# Designing a minibinder against Igni_1254

The target was the UPF0173 metal-dependent hydrolase Igni_1254 from Ignicoccus hospitalis.

Target sequence: MTTVKLTYFGHSAFHVEVDGVGIAIDPWITNPLSKTTLEDYLKNFKTDLVVITHAHEDHIGDALEIMRRTGAKFFSIHEIYVDLTQKGFQGIGANIGGPAKLDDVAPGLGIALTPATHSSYDKGVPTGAIIFKDGKALVYHAGDTGLFAEMQFIGELYAPKVALLPIGGHYTMDIEQALLATKLLRPEVVVPMHYNTFPPIRADPNEFKQKVESAGLAKVRVMEPGETVTFEF

Starting binder sequence: MPYFDENDNFVFDLDDPDDRIRLQRILFQAEHGRAPTDEELRRWKRETGGRPPPISSEQVQAAYRKVMRRYFGEDFQ

Predicted starting complex, target first:
């Protein structure tokens, strides 16, 4: 039984606590939808690791300030790792593949970077991330991505318990593509993200919920910014 | 929660205390180029009762666009 506390801050910003280990993912805490200040975040959320899915500013977000204030290491694709270590930050570089073993951060912790069909400037390829504890795939943050066929392999090999999926369209999957992604990924729970932050990515998360649940594919948790949900897996 | 209206304006519900804070953070970020601290927000709450100044939709949009250009570039609309 592994306890996962998931907090959403809006856009694609999450904090995942796995058995007391705090992991920020794409932590644009100060996005326009957020009701959490950076000071509130720092006061109320332990940050042991900062995962950055790709180099766009709305995903790097407040990561550098969080790391300055907490001393947390980052985890990213190699090219972001090179960039941030040259700027004096400490981190762990990886690439798309099997889970990196992160026992130095926490016993039994692993993170695998996945493909993502998107862009990341000249800072390597865009990624998603799967958080593992003791070999269980707990949380998949898809980053910014379109629909891609290899999601079926992620589902087949790992079937992450919670999938955090963009639904805003335009730059990422829309609702219809995320519906098929849910089928391919085989999660227990999906949390929609990356919507309603600016006009081209308008989406109704309740439409997504209705479609996914009516098709019997997963439960959908539409999280409000600032909301925390606890799972036991 | 804020939303986008028919004209793509970012709109806050000023009856919602959470939206008043979101608006104040956008205004602060537009003015100072950074998010406010907790103490700056607590001071704002003490001094104003948690109420933003009278502000036009046009001024709100200008502040929102200024903040968003930091993340999406000068051409952000």
């Amino acid at each position: 039984m592994t306890t996962v506390k998931l907090t959403y801050f809006g856009h694609s910003a999450f904090h995942v606590e796995v058995d007391g280990v705090g992991i920020a993912i794409d932590p644009w805490i100060t996005n326009p939808l957020s009701k959490t200040t950076l000071e509130d975040y720092l006061k109320n959320f332990k940050t042991d690791l900062v995962v950055i899915t790709h180099a766009h500013e709305d995903h790097i977000g407040d990561a550098l300030e969080i790391m300055r204030r907490t001393g947390a290491k980052f985890f990213s694709i190699h090219e972001i790792y090179v960039d941030l270590t040259q700027k004096g930050f400490q981190g762990i570089g990886a690439n798309i593949g099997g889970p990196a073993k992160l026992d130095d951060v926490a016993p039994g912790l692993g993170i695998a970077l996945t493909p993502a069909t998107h862009s990341s400037y000249d800072k390597g390829v865009p990624t998603g991330a799967i958080i593992f504890k003791d070999g269980k795939a707990l949380v998949y943050h898809a980053g910014d991505t379109g629909l891609f066929a290899e999601m079926q392999f992620i589902g087949e090999l790992y079937a992450p318990k919670v999938a955090l999926l963009p639904i805003g369209g335009h730059y990422t999957m829309d609702i219809e593509q995320a519906l098929l992604a849910t089928k391919l990924l085989r999660p227990e729970v999906v949390v929609p993200m990356h919507y309603n932050t600016f006009p081209p990515i308008r989406a109704d998360p309740n439409e997504f919920k209705q479609k996914v649940e009516s098709a019997g594919l997963a439960k959908v948790r539409v999280m409000e910014p600032g909301e925390t949900v606890t799972f036991e897996f | 929660m804020p939303y986008f209206d028919e004209n793509d304006n970012f709109v806050f519900d000023l009856d919602d205390p959470d939206d008043r804070i979101r608006l104040q953070r956008i205004l602060f970020q537009a003015e100072h180029g950074r998010a406010p601290t907790d103490e700056e927000l607590r001071r704002w709450k003490r001094e104003t009762g948690g109420r933003p100044p009278p502000i036009s939709s046009e001024q709100v949009q200008a502040a929102y666009r200024k903040v968003m250009r930091r993340y999406f570039g000068e051409d952000f609309q």

All structures and outcomes here were predicted by computation, and none was tested experimentally.

## 1. Tryptophan 44 to tyrosine

When introduced into this binder, tryptophan 44 to tyrosine had essentially no effect on predicted binding. Neither ring at this position in helix 2 made lasting contact with the target. Elsewhere, binder Tyr71 lost its hydrogen bond to target Trp28, apparently at little cost. The starting design was retained.

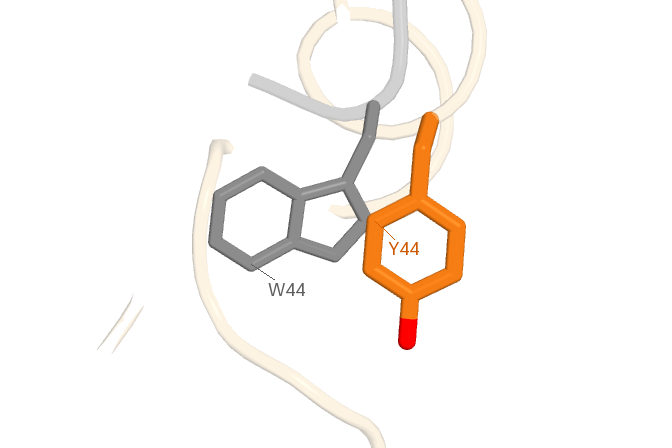
Tryptophan 44 (gray) to tyrosine (orange), with no target residue (otherwise blue) near enough to draw. In every panel, a dashed line is a polar contact in that particular model; some don't hold up in repeat predictions, and the text doesn't count them.

## 2. Glutamine 29 to serine

What glutamine 29 to serine produced in the prediction was about the same binding. Binder Gln29, in helix 1, only grazed target Thr30, and the shorter serine made no stable contact, so there was probably little to lose. The substitution was not kept.

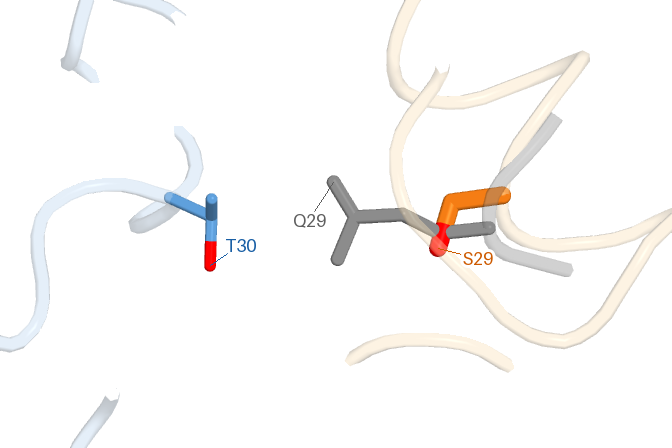
Glutamine 29 to serine, beside target Thr30.

## 3. Glutamine 29 to histidine

The change from glutamine 29 to histidine was predicted to be neutral for binding. Like serine, histidine gave up the marginal contact with target Thr30. The hydrogen bond from binder Tyr71 to target Trp28 also disappeared, again without evident penalty. The starting sequence remained the best design so far.

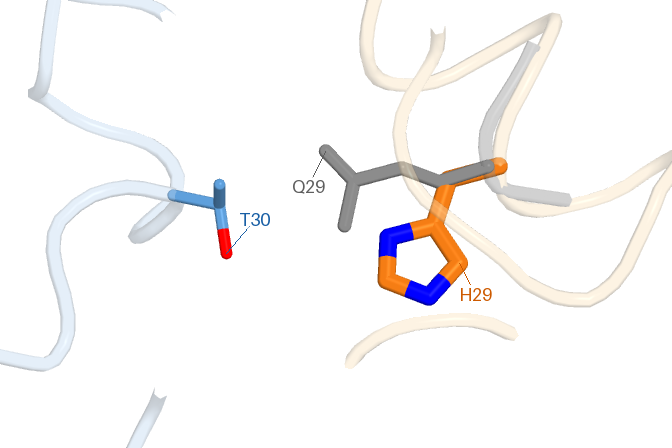
Glutamine 29 to histidine, beside target Thr30.

## 4. Arginine 22 to lysine

The predicted affinity conferred by arginine 22 to lysine trailed far behind that of the best design so far. Binder Arg22, in helix 1, had lain against target Leu33 and hydrogen bonded to its backbone. With lysine, the binder could not be placed reliably. Since both residues are positive, charge alone seemed insufficient, and the longer reach and flat guanidinium group of arginine may have mattered. Arginine stayed.

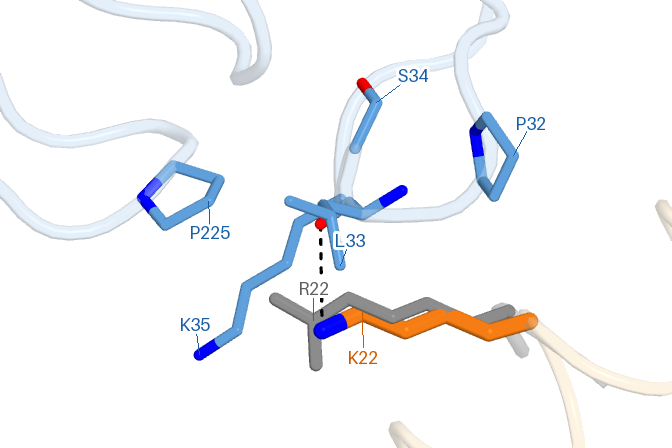
Arginine 22 to lysine, with target Pro32 through Lys35 and Pro225.

## 5. Phenylalanine 10 to arginine

Phenylalanine 10 to arginine greatly weakened modelled binding. Binder Phe10, in strand 2, had covered target Pro32 and Leu33, whereas the arginine design had no dependable bound arrangement. A charged group was probably a poor replacement for an aromatic ring on this nonpolar patch. The substitution was discarded.

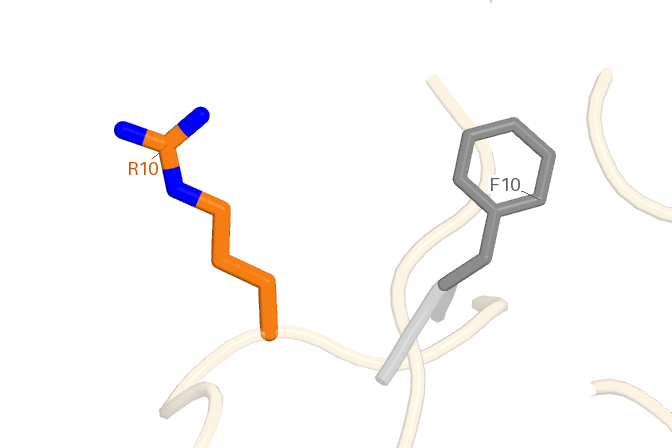
Phenylalanine 10 to arginine, with the old binder overlaid on the new pose and no target residue near enough to draw.

## 6. Aspartate 38 to serine

Introducing aspartate 38 to serine improved predicted binding. Binder Asp38, in helix 2, had hydrogen bonded to target Thr37, touched Glu39 and formed a salt bridge with Lys43, but it also sat near the target's negative Asp40. Serine gave up the Glu39 and Lys43 contacts and hydrogen bonded to both Thr37 and Asp40. Turning a repulsion into a hydrogen bond plausibly outweighed the lost salt bridge. Ser38 was carried forward.

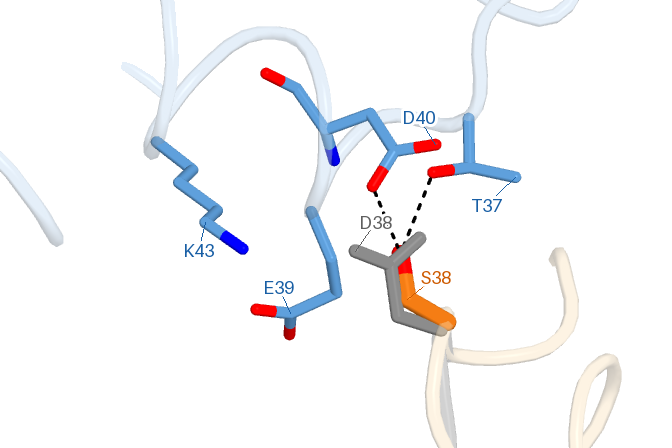
Aspartate 38 to serine, with target Thr37, Glu39, Asp40 and Lys43.

## 7. Phenylalanine 72 to leucine

What phenylalanine 72 to leucine produced was tighter computed binding. Binder Phe72, in helix 3, had contacted target Trp28, Asp58 and Phe198, of which leucine kept only Phe198. The neighbouring binder Tyr71 gained contact with Asp58 while losing its hydrogen bond to Trp28. The smaller hydrophobic side chain may have let the helix settle more comfortably. Leu72 joined Ser38 in the best design so far.

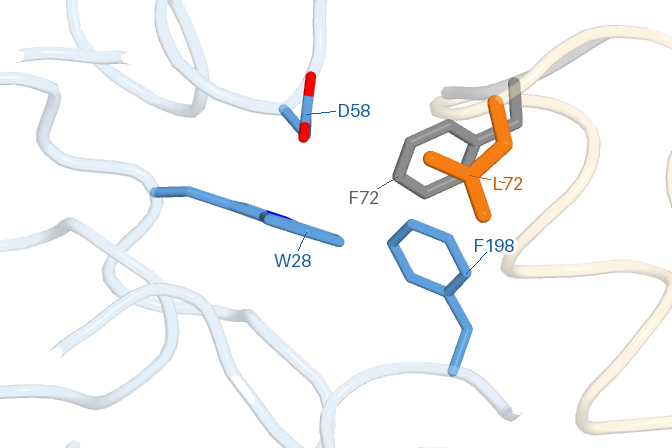
Phenylalanine 72 to leucine, with target Trp28, Asp58 and Phe198.

## 8. Methionine 1 to arginine

The change from methionine 1 to arginine badly hurt predicted binding. At the binder's N terminus, Met1 had rested on target Leu33 and Pro225, and arginine held neither. Binder Pro2 reached Leu33 instead, but binder Phe10 lost it, and binder Asp5 lost its backbone hydrogen bond to target Arg202. This nonpolar site seemed to need a hydrophobic partner, which may also have steadied the nearby strands. Methionine was kept.

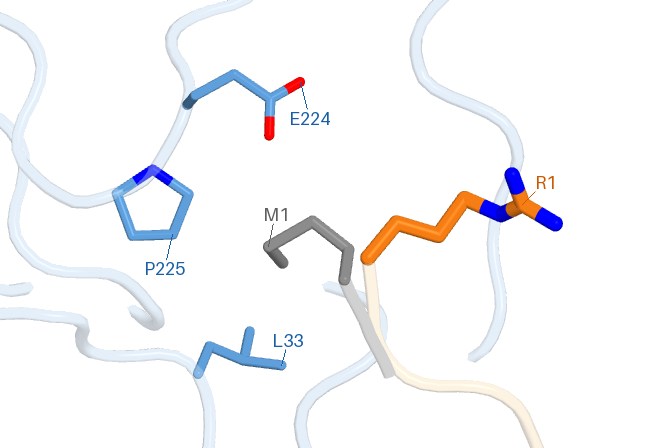
Methionine 1 to arginine, with target Leu33, Glu224 and Pro225.

## 9. Arginine 22 to aspartate

The affinity expected from arginine 22 to aspartate fell far short of that of the best design so far. Aspartate formed a salt bridge with target Lys35 but abandoned both the side chain and backbone of target Leu33. Binder Met1 and Phe10 lost Leu33 too. The new charge pair apparently could not make up for uncovering that leucine, and the design was dropped.

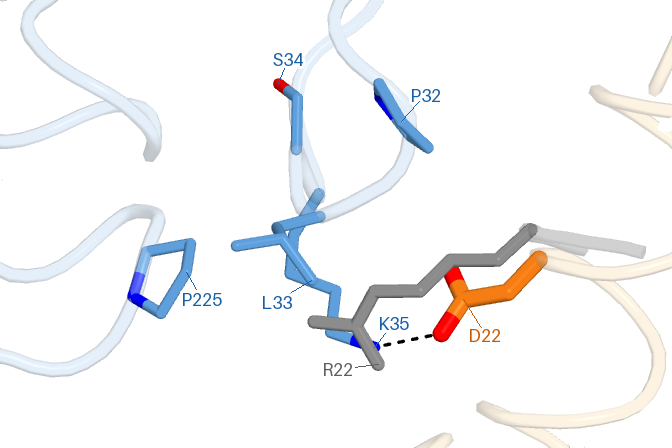
Arginine 22 to aspartate, with target Pro32 through Lys35 and Pro225.

## 10. Alanine 30 to glycine

Alanine 30 to glycine left predicted binding about unchanged. Neither residue at this helix 1 position engaged the target steadily. Shifts elsewhere may have cancelled: binder Ser38 gained a backbone hydrogen bond to target Glu39, while binder Arg25 lost its bond to the backbone of target Thr30. Alanine was retained.

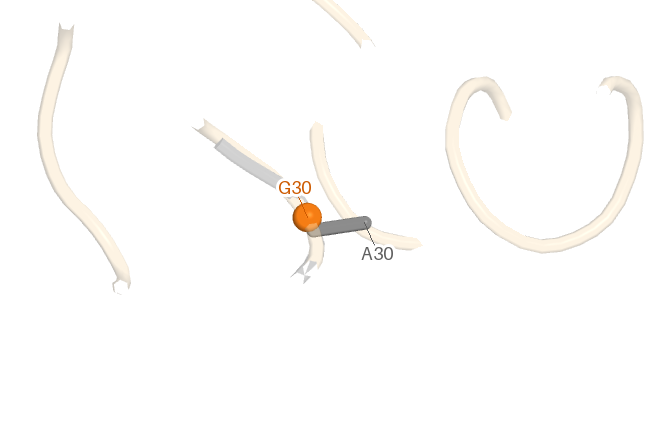
Alanine 30 to glycine, with no target residue near enough to draw.

## 11. Arginine 22 to glutamine

When introduced into this binder, arginine 22 to glutamine severely impaired modelled binding. Glutamine hydrogen bonded to the backbone of target Leu33 and Ser34 and leaned on Lys35. However, neither it nor binder Met1 lay against Leu33, and binder Asp18 lost its salt bridge with Lys35. Backbone hydrogen bonds alone did not appear to replace arginine, which stayed.

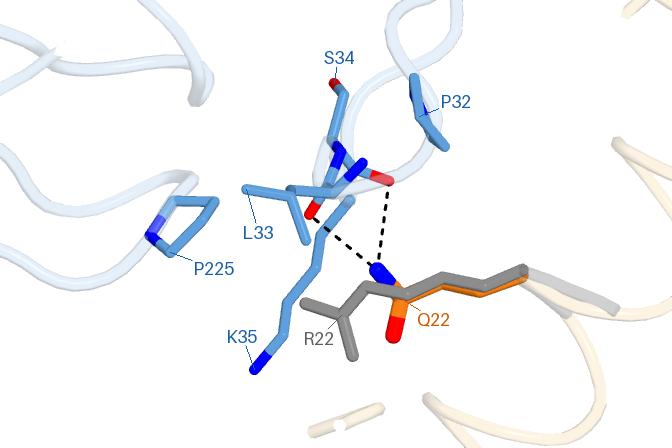
Arginine 22 to glutamine, with target Pro32 through Lys35 and Pro225.

## 12. Proline 36 to isoleucine

What proline 36 to isoleucine yielded was tighter predicted binding. This binder loop position merely went from brushing target Glu39 to brushing target Thr37, which did not explain the gain. Elsewhere, binder Arg22 gained contact with target Lys35 and binder Arg25 bonded to the backbone of target Asn31, although binder Ala35 left target Thr30. Removing proline's backbone constraint may have allowed these adjustments. Ile36 was carried forward with Ser38 and Leu72.

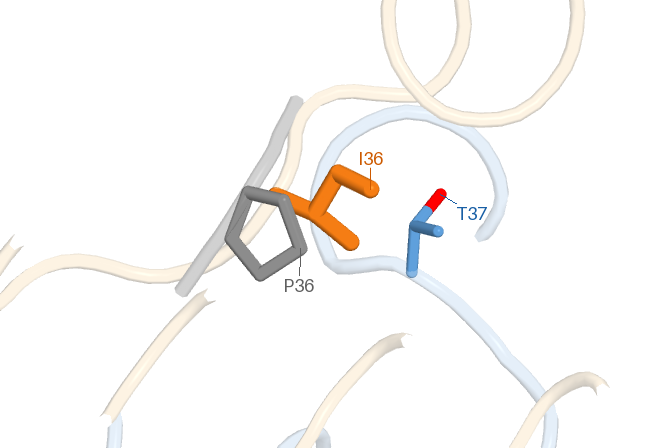
Proline 36 to isoleucine, beside target Thr37.

## 13. Arginine 22 to glutamine, with Ile36 present

The change from arginine 22 to glutamine, now alongside binder Ile36, again hurt predicted binding greatly. Glutamine preserved the hydrogen bond to the backbone of target Leu33 but lost arginine's packing against Leu33 and Lys35. Binder Met1 also left Leu33, and binder Phe4 left target Asn196 and Arg202. This suggested that Arg22 helped to position the wider interface, and it was retained.

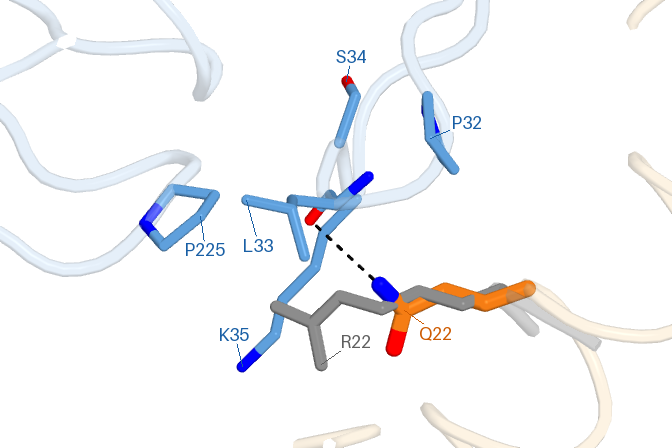
Arginine 22 to glutamine, near target Pro32 through Lys35 and Pro225.

## 14. Arginine 25 to glutamine

Arginine 25 to glutamine left computed binding much as it was. From helix 1, binder Arg25 had hydrogen bonded to the backbone of target Thr30, Asn31 and Ser34. Glutamine bonded to the backbone of target Ser34 and Thr37, while binder Gln29 took over at Thr30. This polar network seemed able to rearrange without much cost. The substitution was not adopted.

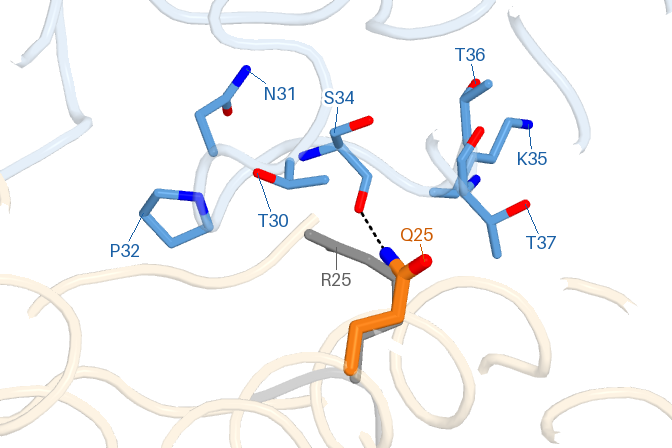
Arginine 25 to glutamine, with target residues including Thr30, Asn31, Ser34 and Thr37.

## 15. Phenylalanine 4 to tyrosine

The predicted affinity conferred by phenylalanine 4 to tyrosine roughly equalled that of the best design so far. Binder Phe4, in strand 1, sat against target Asn196 through Pro199 and Arg202. Tyrosine kept most of this and added hydrogen bonds to the backbone of Asn196 and Phe198. Those gains were perhaps offset as binder Asp5 lost its bond to Arg202 and binder Asp8 and Phe76 left Pro199. Phenylalanine stayed.

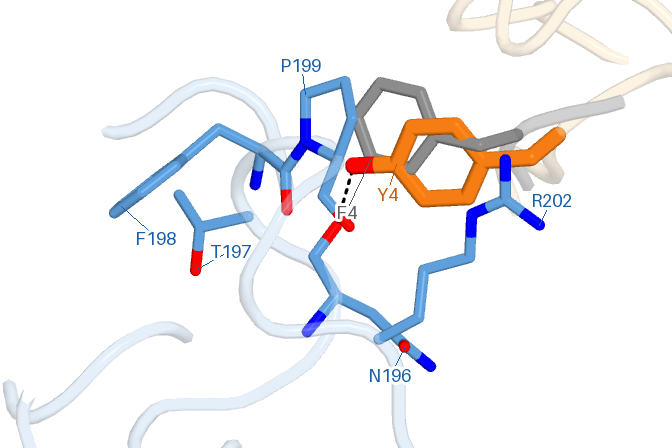
Phenylalanine 4 to tyrosine, with target Asn196 through Pro199 and Arg202.

## 16. Isoleucine 36 to methionine

Introducing isoleucine 36 to methionine had no clear effect on predicted binding. Both loop side chains only skimmed target Thr37. Their similar performance fitted the idea that removing proline had mattered more than the particular replacement. Binder Arg22 lost its contact with target Lys35, so that contact was probably dispensable. Ile36 was kept.

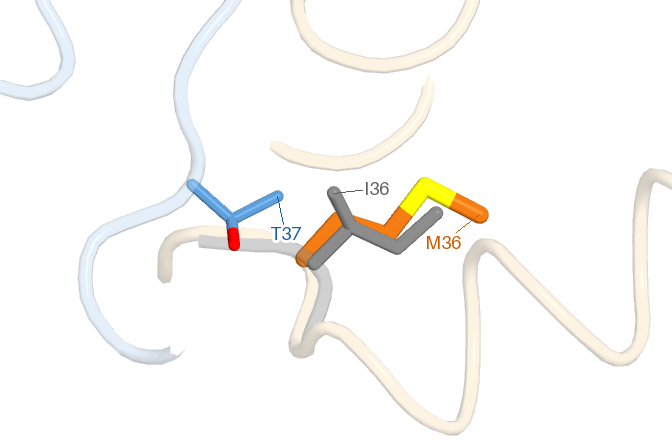
Isoleucine 36 to methionine, beside target Thr37.

## 17. Threonine 37 to arginine

What threonine 37 to arginine produced was weaker predicted binding. In this binder loop, both residues rested against target Glu39, and arginine formed no salt bridge despite its complementary charge. The contacts did not explain the decline. The binder kept its threonine.

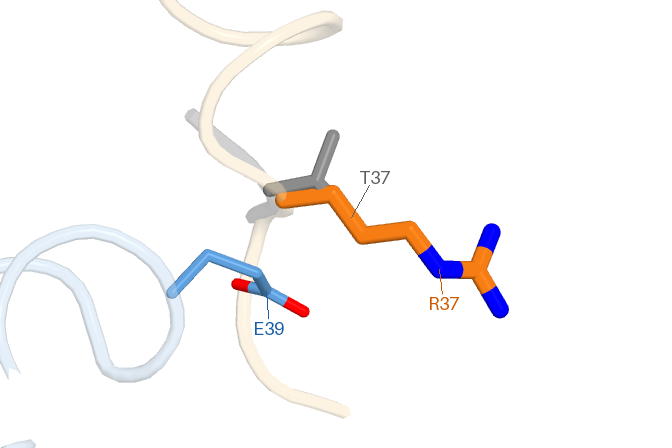
Binder threonine 37 to arginine, beside target Glu39.

## What this target wanted from a binder

The best design overall combined aspartate 38 to serine, phenylalanine 72 to leucine and proline 36 to isoleucine. It was predicted to bind far better than the starting design, with a confidently modelled interface.

Final binder sequence: MPYFDENDNFVFDLDDPDDRIRLQRILFQAEHGRAITSEELRRWKRETGGRPPPISSEQVQAAYRKVMRRYLGEDFQ

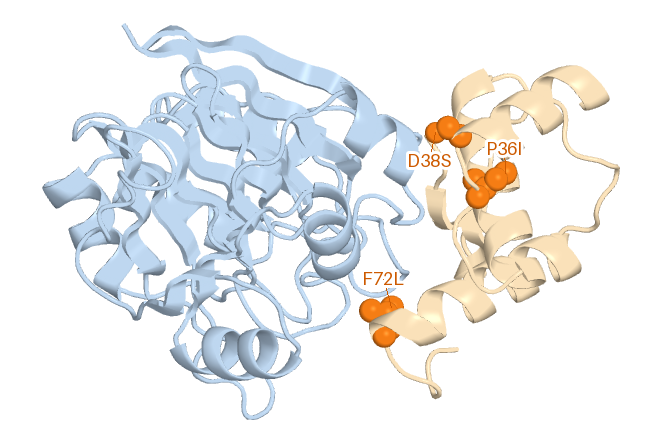
The final complex, with the target pale blue, the binder pale orange and the substituted Ile36, Ser38 and Leu72 side chains as orange spheres.

Above all, the predictions favored keeping the target's Pro32 and Leu33 covered, with hydrophobic side chains at binder positions 1 and 10 and arginine at 22 to lie against Leu33 and bond to its backbone. Around target Phe198, they favored leucine over phenylalanine at binder position 72 and accepted either phenylalanine or tyrosine at 4. Binder Tyr64, Met68 and Tyr71 added packing around target Trp28 and Pro32, and binder Asp8 and Asp18 paired with target Arg202 and Lys35, although these positions were never varied.

Near target Asp40, the predictions preferred a small, neutral hydrogen bonding residue at binder position 38, and in the preceding loop they preferred isoleucine or methionine to proline at 36. Binder positions 25, 29, 30 and 44 tolerated the substitutions tried. The predictions argued against replacing binder Arg22, even with lysine, against arginine at binder positions 1, 10 and 37, and against an acidic side chain facing target Asp40.